Minibinder variants against a bacterial DUF6881 domain-containing protein

The target is a DUF6881 domain-containing protein from bacteria: MTYLKVKWIHAYPNQPVLIYSELDHDRWELRKVEIFPDGRMLYADPEVEFKETGLSMEPLPSFEKIAADPEFEPEVISKAEFERIWAKATA

The starting binder is: MTPAELMQELRELLASLKAKRPEIRAEFKKEITPEAPQKMYGVADDHEAKLLAVLAHPDANDAVKGSANAFLSFVHRSVMVFRMNERQ

Predicted structure:
Amino acid sequence: MTYLKVKWIHAYPNQPVLIYSELDHDRWELRKVEIFPDGRMLYADPEVEFKETGLSMEPLPSFEKIAADPEFEPEVISKAEFERIWAKATA
Amino acid sequence: MTPAELMQELRELLASLKAKRPEIRAEFKKEITPEAPQKMYGVADDHEAKLLAVLAHPDANDAVKGSANAFLSFVHRSVMVFRMNERQ
């Protein structure tokens, strides 16, 4: 498993500013949390897509390809950090 | 259409998208092909057109517009990874 935190740098009020992803070995999303500028949290797993969010429709691009786009700042994070955000989003 | 009727239309449209997404995703997971993104692009284009019509509706109040904009943003995110993969 890989755990990814992506900061999305933009001025849109309706797009997330932070995207947390749990990825399998093929980089398919298993769980996702999206955090919006106003602090709203949306979440998804294979069973549940909470409101206007959902799992990626194909494997995420490589870390390097994401980092090449100046709007995105990816970071590999620990499972523990992901689980804390997941617990907060799903509460 | 009243604002309440527009909100119901948005709920039905979201339910339609949420029914289609896991089917397309599962198909891609079994066999990733060059045609895989085209199905999702078609679904996204159809939903975007309907959402823009709701946003332009003279009876759309702030709650309807807020929900339609949140949904439109989700439609755009639904194809974002495909677009990123295509750029390089």
């Amino acid at each position: 498993m890989t755990y990814l935190k992506v900061k999305w740098i933009h001025a849109y009020p309706n797009q997330p500013v932070l995207i947390y992803s749990e990825l399998d070995h093929d980089r398919w999303e298993l769980r996702k949390v999206e955090i919006f500028p106003d602090g709203r949290m949306l979440y998804a797993d294979p069973e549940v897509e909470f409101k206007e969010t959902g799992l990626s429709m194909e494997p995420l691009p490589s870390f390097e390809k994401i980092a090449a786009d100046p709007e995105f700042e990816p970071e590999v994070i620990s499972k523990a950090e992901f689980e804390r955000i997941w617990a907060k989003a799903t509460a | 259409m009243t604002p309440a009727e527009l909100m119901q239309e948005l709920r039905e449209l979201l339910a339609s998208l949420k029914a289609k997404r896991p089917e397309i995703r599962a198909e891609f997971k079994k066999e990733i092909t060059p045609e895989a993104p085209q199905k999702m692009y078609g679904v996204a284009d159809d939903h975007e057109a309907k959402l823009l019509a709701v946003l332009a509706h003279p009876d759309a109040n702030d709650a309807v517009k807020g929900s339609a904009n949140a949904f439109l943003s989700f439609v755009h995110r639904s194809v974002m990874v495909f677009r990123m993969n295509e750029r390089q």

Every structure and binding outcome described here comes from computational prediction rather than measurement.

The first mutant, Ser73→His in binder helix 3, ranks far lower than the starting design. Serine lies against target Asn14 and hydrogen-bonds to its backbone, while its own backbone bonds to target Gln15. With histidine, no reliable complex is predicted, so the ring may be too bulky for this close approach. The starting design remains the incumbent, the best design so far and the basis for the next change.

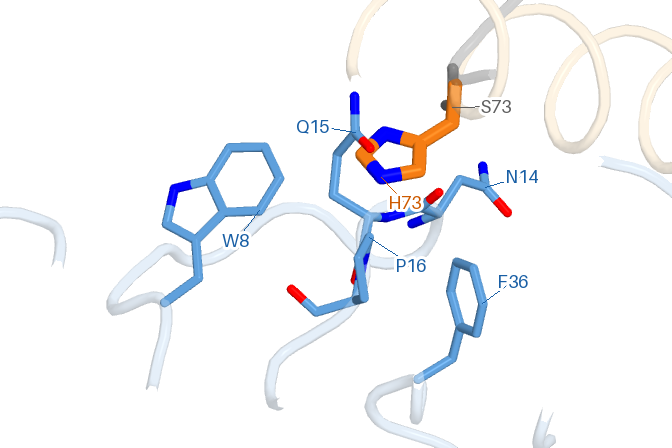
Ser73→His laid onto the earlier design's pose, with the old side chain gray, the new one orange, and target Trp8, Asn14, Gln15, Pro16 and Phe36 blue. Dashes in these pictures mark polar contacts in a single prediction; only those that persist from model to model count as bonds in the text.

Phe74→Asp, also in helix 3, gives a large predicted loss and is dropped. The phenyl ring covers target Glu52, Thr53 and Gly54, whereas the mutant cannot be placed on the target with confidence. Aspartate removes a nonpolar surface and would bring a negative charge near Glu52, both plausible costs.

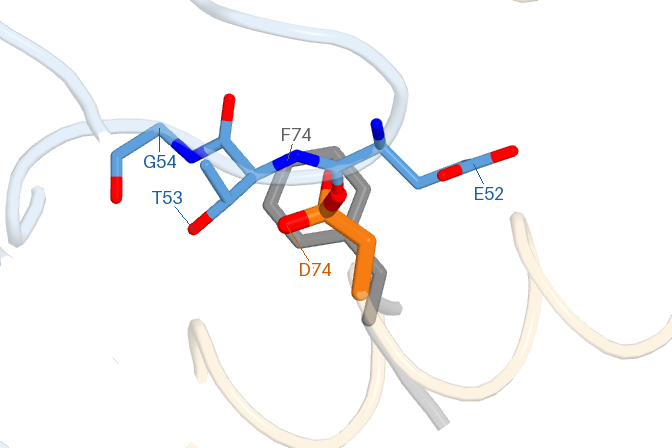
Phe74→Asp beside target Glu52, Thr53 and Gly54.

With Arg77→Trp in helix 3, predicted affinity is lower. Arginine forms a salt bridge with target Glu34, hydrogen-bonds to Gln15 and the Glu52 backbone, and nestles among Trp8, Pro16 and Phe36. Tryptophan keeps Trp8 and reaches target Ile19 and Phe72, but makes none of those polar bonds, and the contacts of binder helix 1 shift as well. The new packing apparently does not compensate, and arginine stays.

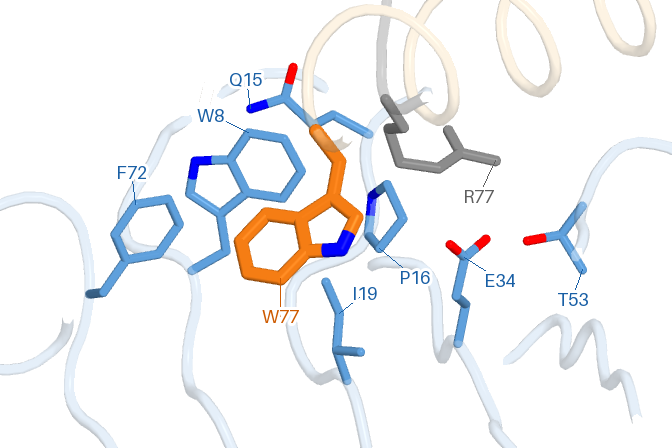
Arg77→Trp among target Trp8, Gln15, Ile19, Glu34 and Phe72.

Arg21→Asn, in helix 1, ranks far below the incumbent and is set aside. This arginine pairs with target Glu49, rests against Gly54 and Met57, and hydrogen-bonds to the Leu55 backbone. The mutant yields no dependable binding geometry. A short, neutral asparagine probably cannot span these partners.

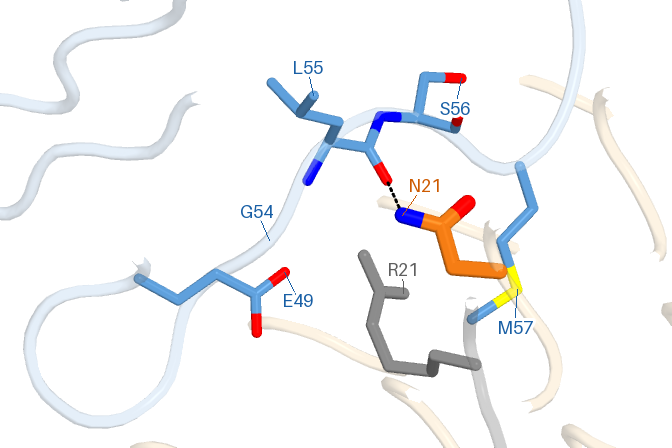
Arg21→Asn with target Glu49 and the stretch from Gly54 to Met57.

Ser73→Gly brings a predicted gain and becomes the incumbent. Glycine gives up serine's contacts with target Asn14 but retains the backbone hydrogen bond to Gln15. The backbone of binder Asn69 now bonds to Asn14, and binder Leu14 meets target Glu52, although binder Arg87 loses its salt bridge to target Asp69. Together with the histidine result, this suggests that helix 3 fits this target loop best with minimal bulk at position 73.

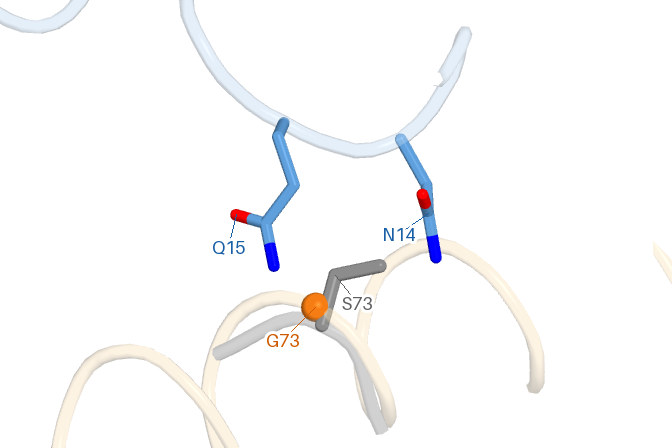
Ser73→Gly next to target Asn14 and Gln15.

Phe74→Leu leaves predicted affinity essentially unchanged. Leucine still touches target Glu52 and Thr53, though not Gly54. Elsewhere, binder Leu14 leaves Glu52 and binder Arg87 recovers its salt bridge. Given the aspartate result, hydrophobic character seems to matter more here than an aromatic ring. The incumbent keeps phenylalanine.

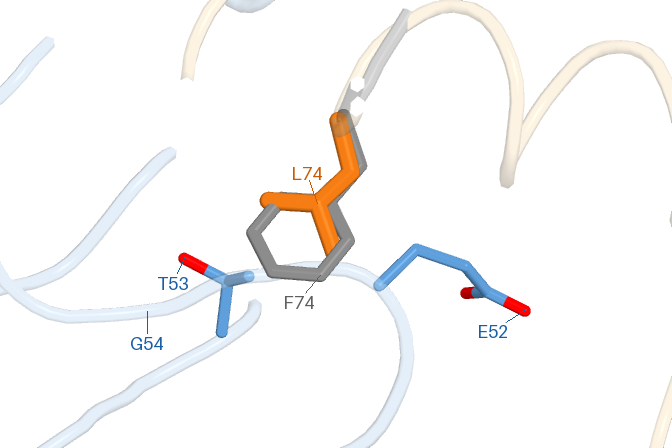
Phe74→Leu against target Glu52, Thr53 and Gly54.

For Arg77→Phe, the predicted loss is large, and the change is discarded. Like tryptophan, phenylalanine sits against target Trp8, Ile19 and Phe72, forfeiting the Glu34 salt bridge and the hydrogen bonds to Gln15 and Glu52. Binder Lys18 again trades its bonds to the backbone of target Glu49 and Lys51 for a salt bridge with Glu49. Despite its aromatic lining, the site around position 77 appears to need more than a ring.

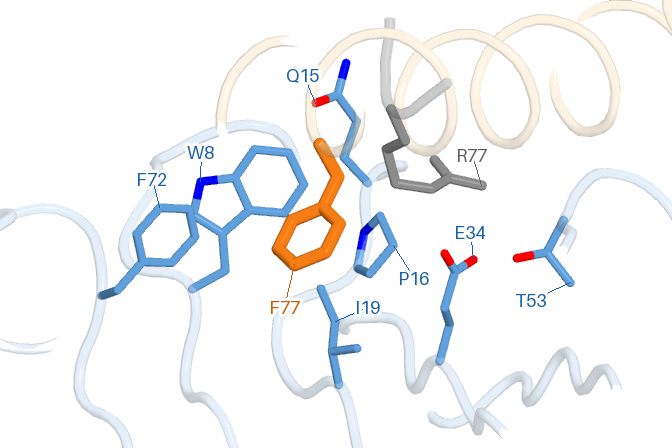
Arg77→Phe among target Trp8, Gln15, Ile19, Glu34 and Phe72.

Asn69→Asp, in binder helix 3, ranks about level with the incumbent. The backbone hydrogen bond to target Asn14 persists, and aspartate adds packing and a further hydrogen bond to the same residue. The extra contact brings no clear benefit, perhaps because a carboxylate must shed water to make it. Asparagine is retained.

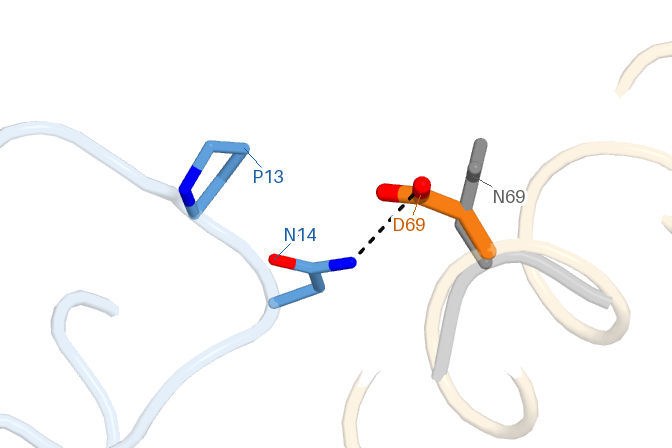
Asn69→Asp near target Pro13 and Asn14.

Asn85→His, toward the end of helix 3, makes no appreciable difference to predicted affinity and is not carried forward. Both residues touch target Glu58, hydrogen-bond to the Pro59 backbone, and bond to Lys65 through their own backbone. Histidine loses the hydrogen bond to Glu58 but gains contact with target Pro61, which looks like an even trade.

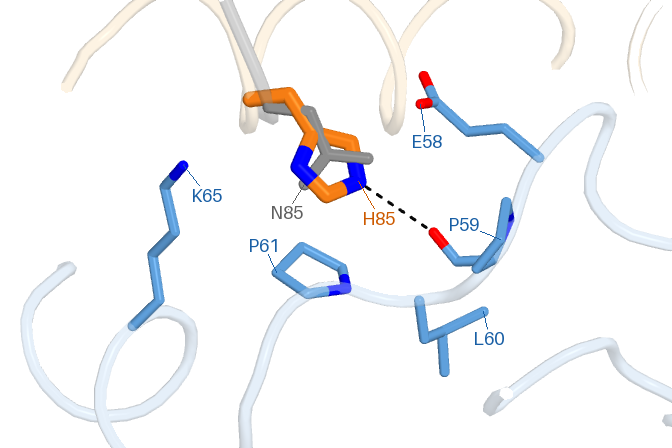
Asn85→His with target Glu58, Pro59, Leu60, Pro61 and Lys65.

Arg21→Trp lowers predicted affinity, so the incumbent stands. Tryptophan preserves the packing against target Gly54 and Met57 and also touches Glu49, but the hydrogen bond to the Leu55 backbone disappears. Nearby, binder Phe28 moves from target Trp28 and Glu58 to Met57. The penalty is milder than with asparagine, possibly because a large side chain can replace arginine's packing even when it misses the polar contact.

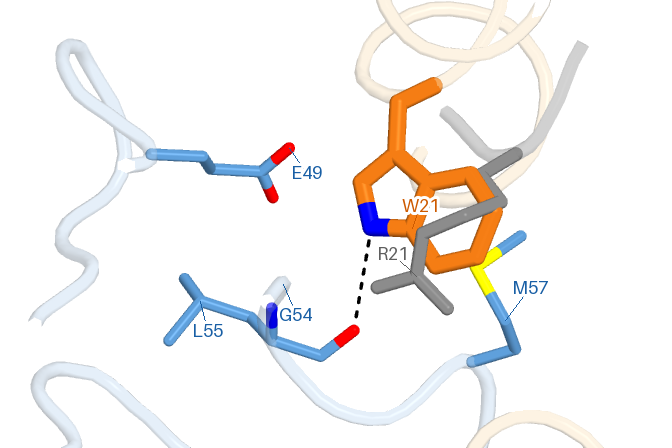
Arg21→Trp beside target Glu49, Gly54, Leu55 and Met57.

Phe82→Ile, in helix 3, ranks higher and joins Gly73 in the incumbent. Isoleucine contacts target Met57 and Glu58 as phenylalanine does, though without the backbone hydrogen bond to Glu58. Binder Phe28 exchanges target Trp28 for Met57 and binder Arg87 regains its salt bridge, while binder Leu14 and Asn85 lose some packing. A more compact hydrophobic residue may let its neighbours settle around Met57, but these mixed shifts do not clearly explain the result.

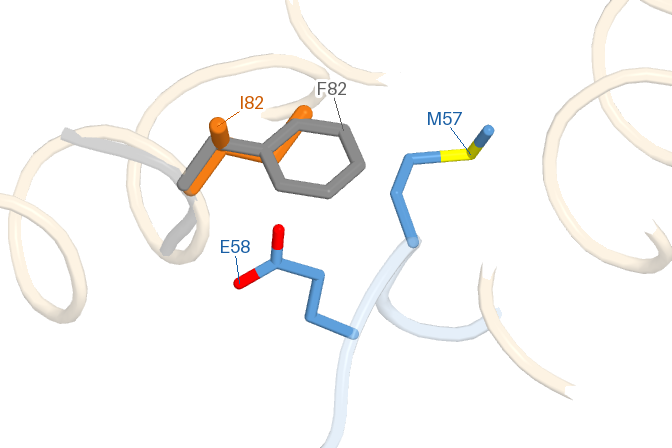
Phe82→Ile against target Met57 and Glu58.

With Ile24→Thr in helix 1, predicted affinity is much lower. Isoleucine leans on target Met57, whereas threonine has no consistent partner on the target. Binder Lys18 loses its bonds to the target backbone, and binder Arg21 leaves Glu49 for target Trp28, Glu29 and Ser56. The hydrophobic contact with Met57 may therefore help hold helix 1 in register. Isoleucine stays.

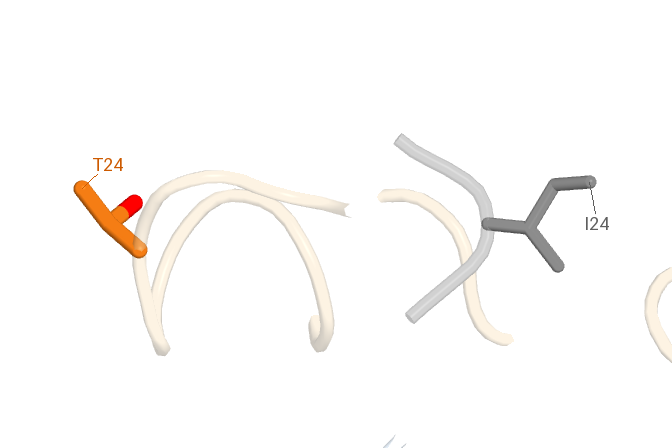
Ile24→Thr with the old binder laid onto the new pose and no target residue near enough to draw.

Arg77→Gln produces a large predicted loss and is not kept. Glutamine hydrogen-bonds to target Lys32 and Glu34 and touches Trp8 and Ile19. Being neutral, it cannot form the Glu34 salt bridge, and it also misses arginine's contacts with target Gln15, Pro16, Phe36 and Glu52. Since neither aromatic residues nor an amide can substitute, the position likely depends on arginine's combination of charge, length and hydrogen-bond donors.

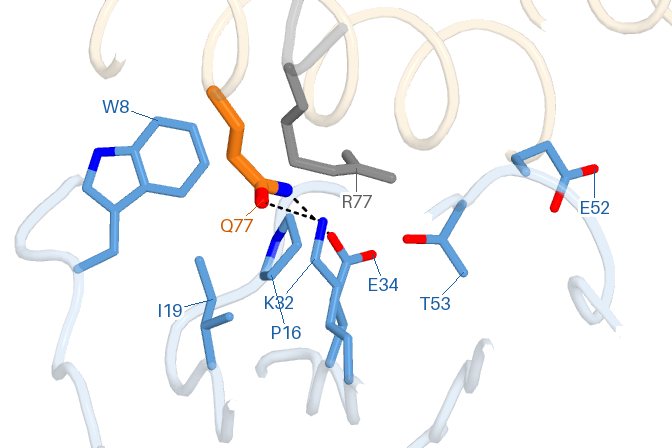
Arg77→Gln among target Trp8, Pro16, Ile19, Lys32, Glu34 and Glu52.

Pro37→Arg, in helix 2, produces a large predicted gain and is carried forward with Gly73 and Ile82. Proline only grazes target Glu58, while arginine forms a salt bridge with it. Binder Ile32 also comes against Glu58 and binder Leu14 returns to target Glu52, although the salt bridge from binder Arg87 is lost. The new charge pair is the likeliest cause, and replacing proline might also relax the local helix backbone.

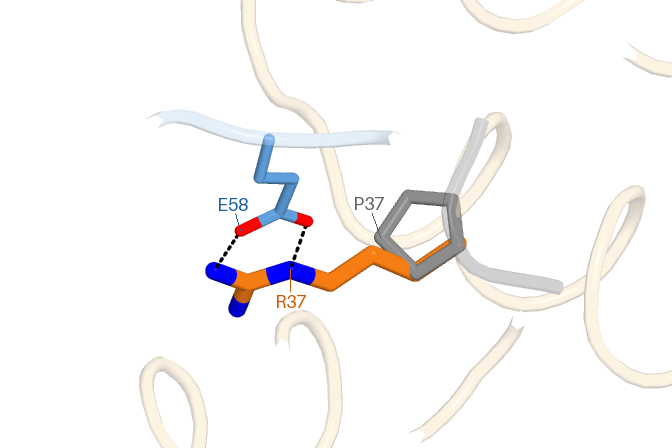
Pro37→Arg next to target Glu58.

Ile82→Lys ranks far lower than the new incumbent. Isoleucine's packing against target Met57 and Glu58 vanishes, and lysine finds no lasting contact, even with that glutamate nearby. Binder Ile32 slips from target Glu58 to Pro59, and binder Val81 from target Leu60 to Pro61. Position 82 seems to call for a hydrophobic side chain rather than a charge, and isoleucine is retained.

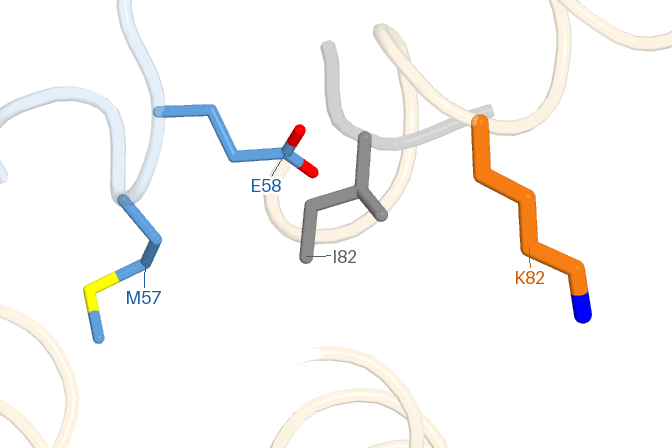
Ile82→Lys with target Met57 and Glu58.

Met80→Trp, in helix 3, sharply lowers predicted affinity and leaves the incumbent in place. Methionine rests on target Trp8, but the new tryptophan holds no stable contact with the target. The effects reach helix 1, where binder Leu14 loses target Glu52 and binder Lys18 loses its bonds to the target backbone. The rigid indole probably cannot fit where flexible methionine does, and so displaces the binder.

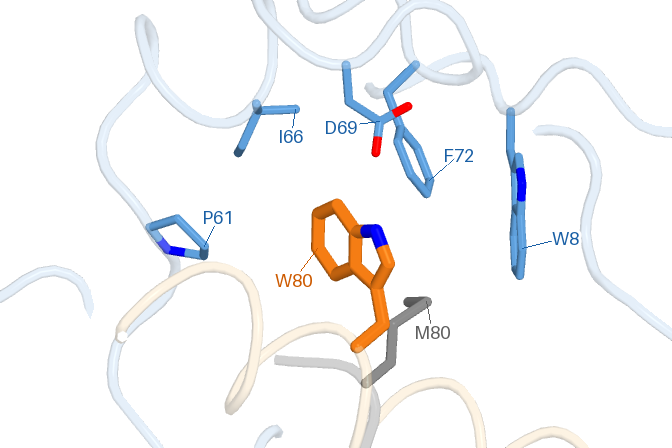
Met80→Trp near target Trp8, Pro61, Ile66, Asp69 and Phe72.

The best design overall is Pro37→Arg + Ser73→Gly + Phe82→Ile, which ranks far higher than the start and has a confidently predicted interface. Its sequence is: MTPAELMQELRELLASLKAKRPEIRAEFKKEITPEARQKMYGVADDHEAKLLAVLAHPDANDAVKGSANAFLGFVHRSVMVIRMNERQ

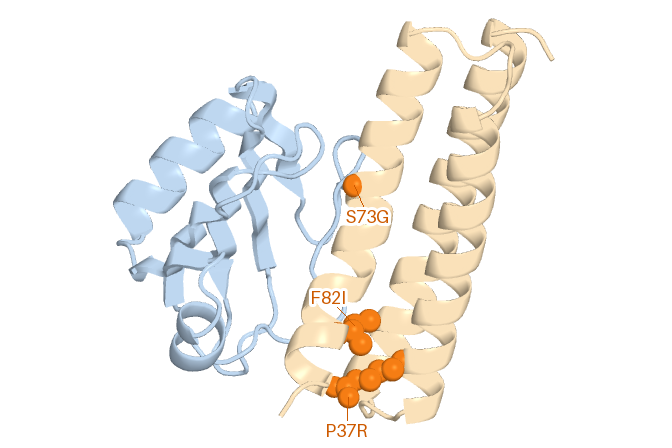
The whole final complex, with the target pale blue, the binder pale orange and the side chains that differ from the start as orange spheres.

Against this target, the predictions favor a binder that lays helices 1 and 3 along the target loop from Glu49 to Pro61. Target Met57 is best surrounded by nonpolar side chains, here binder Ile24, Phe28, Met40 and Ile82. Binder position 74 suits phenylalanine or leucine over target Glu52 and Thr53. Arginine is preferred at binder positions 21, 37 and 77, where it pairs with target Glu49, Glu58 and Glu34 respectively, and at 21 and 77 it also hydrogen-bonds to the target backbone.

The predictions further favor glycine at binder position 73, beside target Asn14 and Gln15, and a flexible methionine at 80, against target Trp8. Binder positions 69 and 85 tolerate the polar alternatives tried. The changes to avoid are added bulk at 73 or 80, polar or charged residues at 24, 74 or 82, and rings or neutral amides in place of Arg21 or Arg77.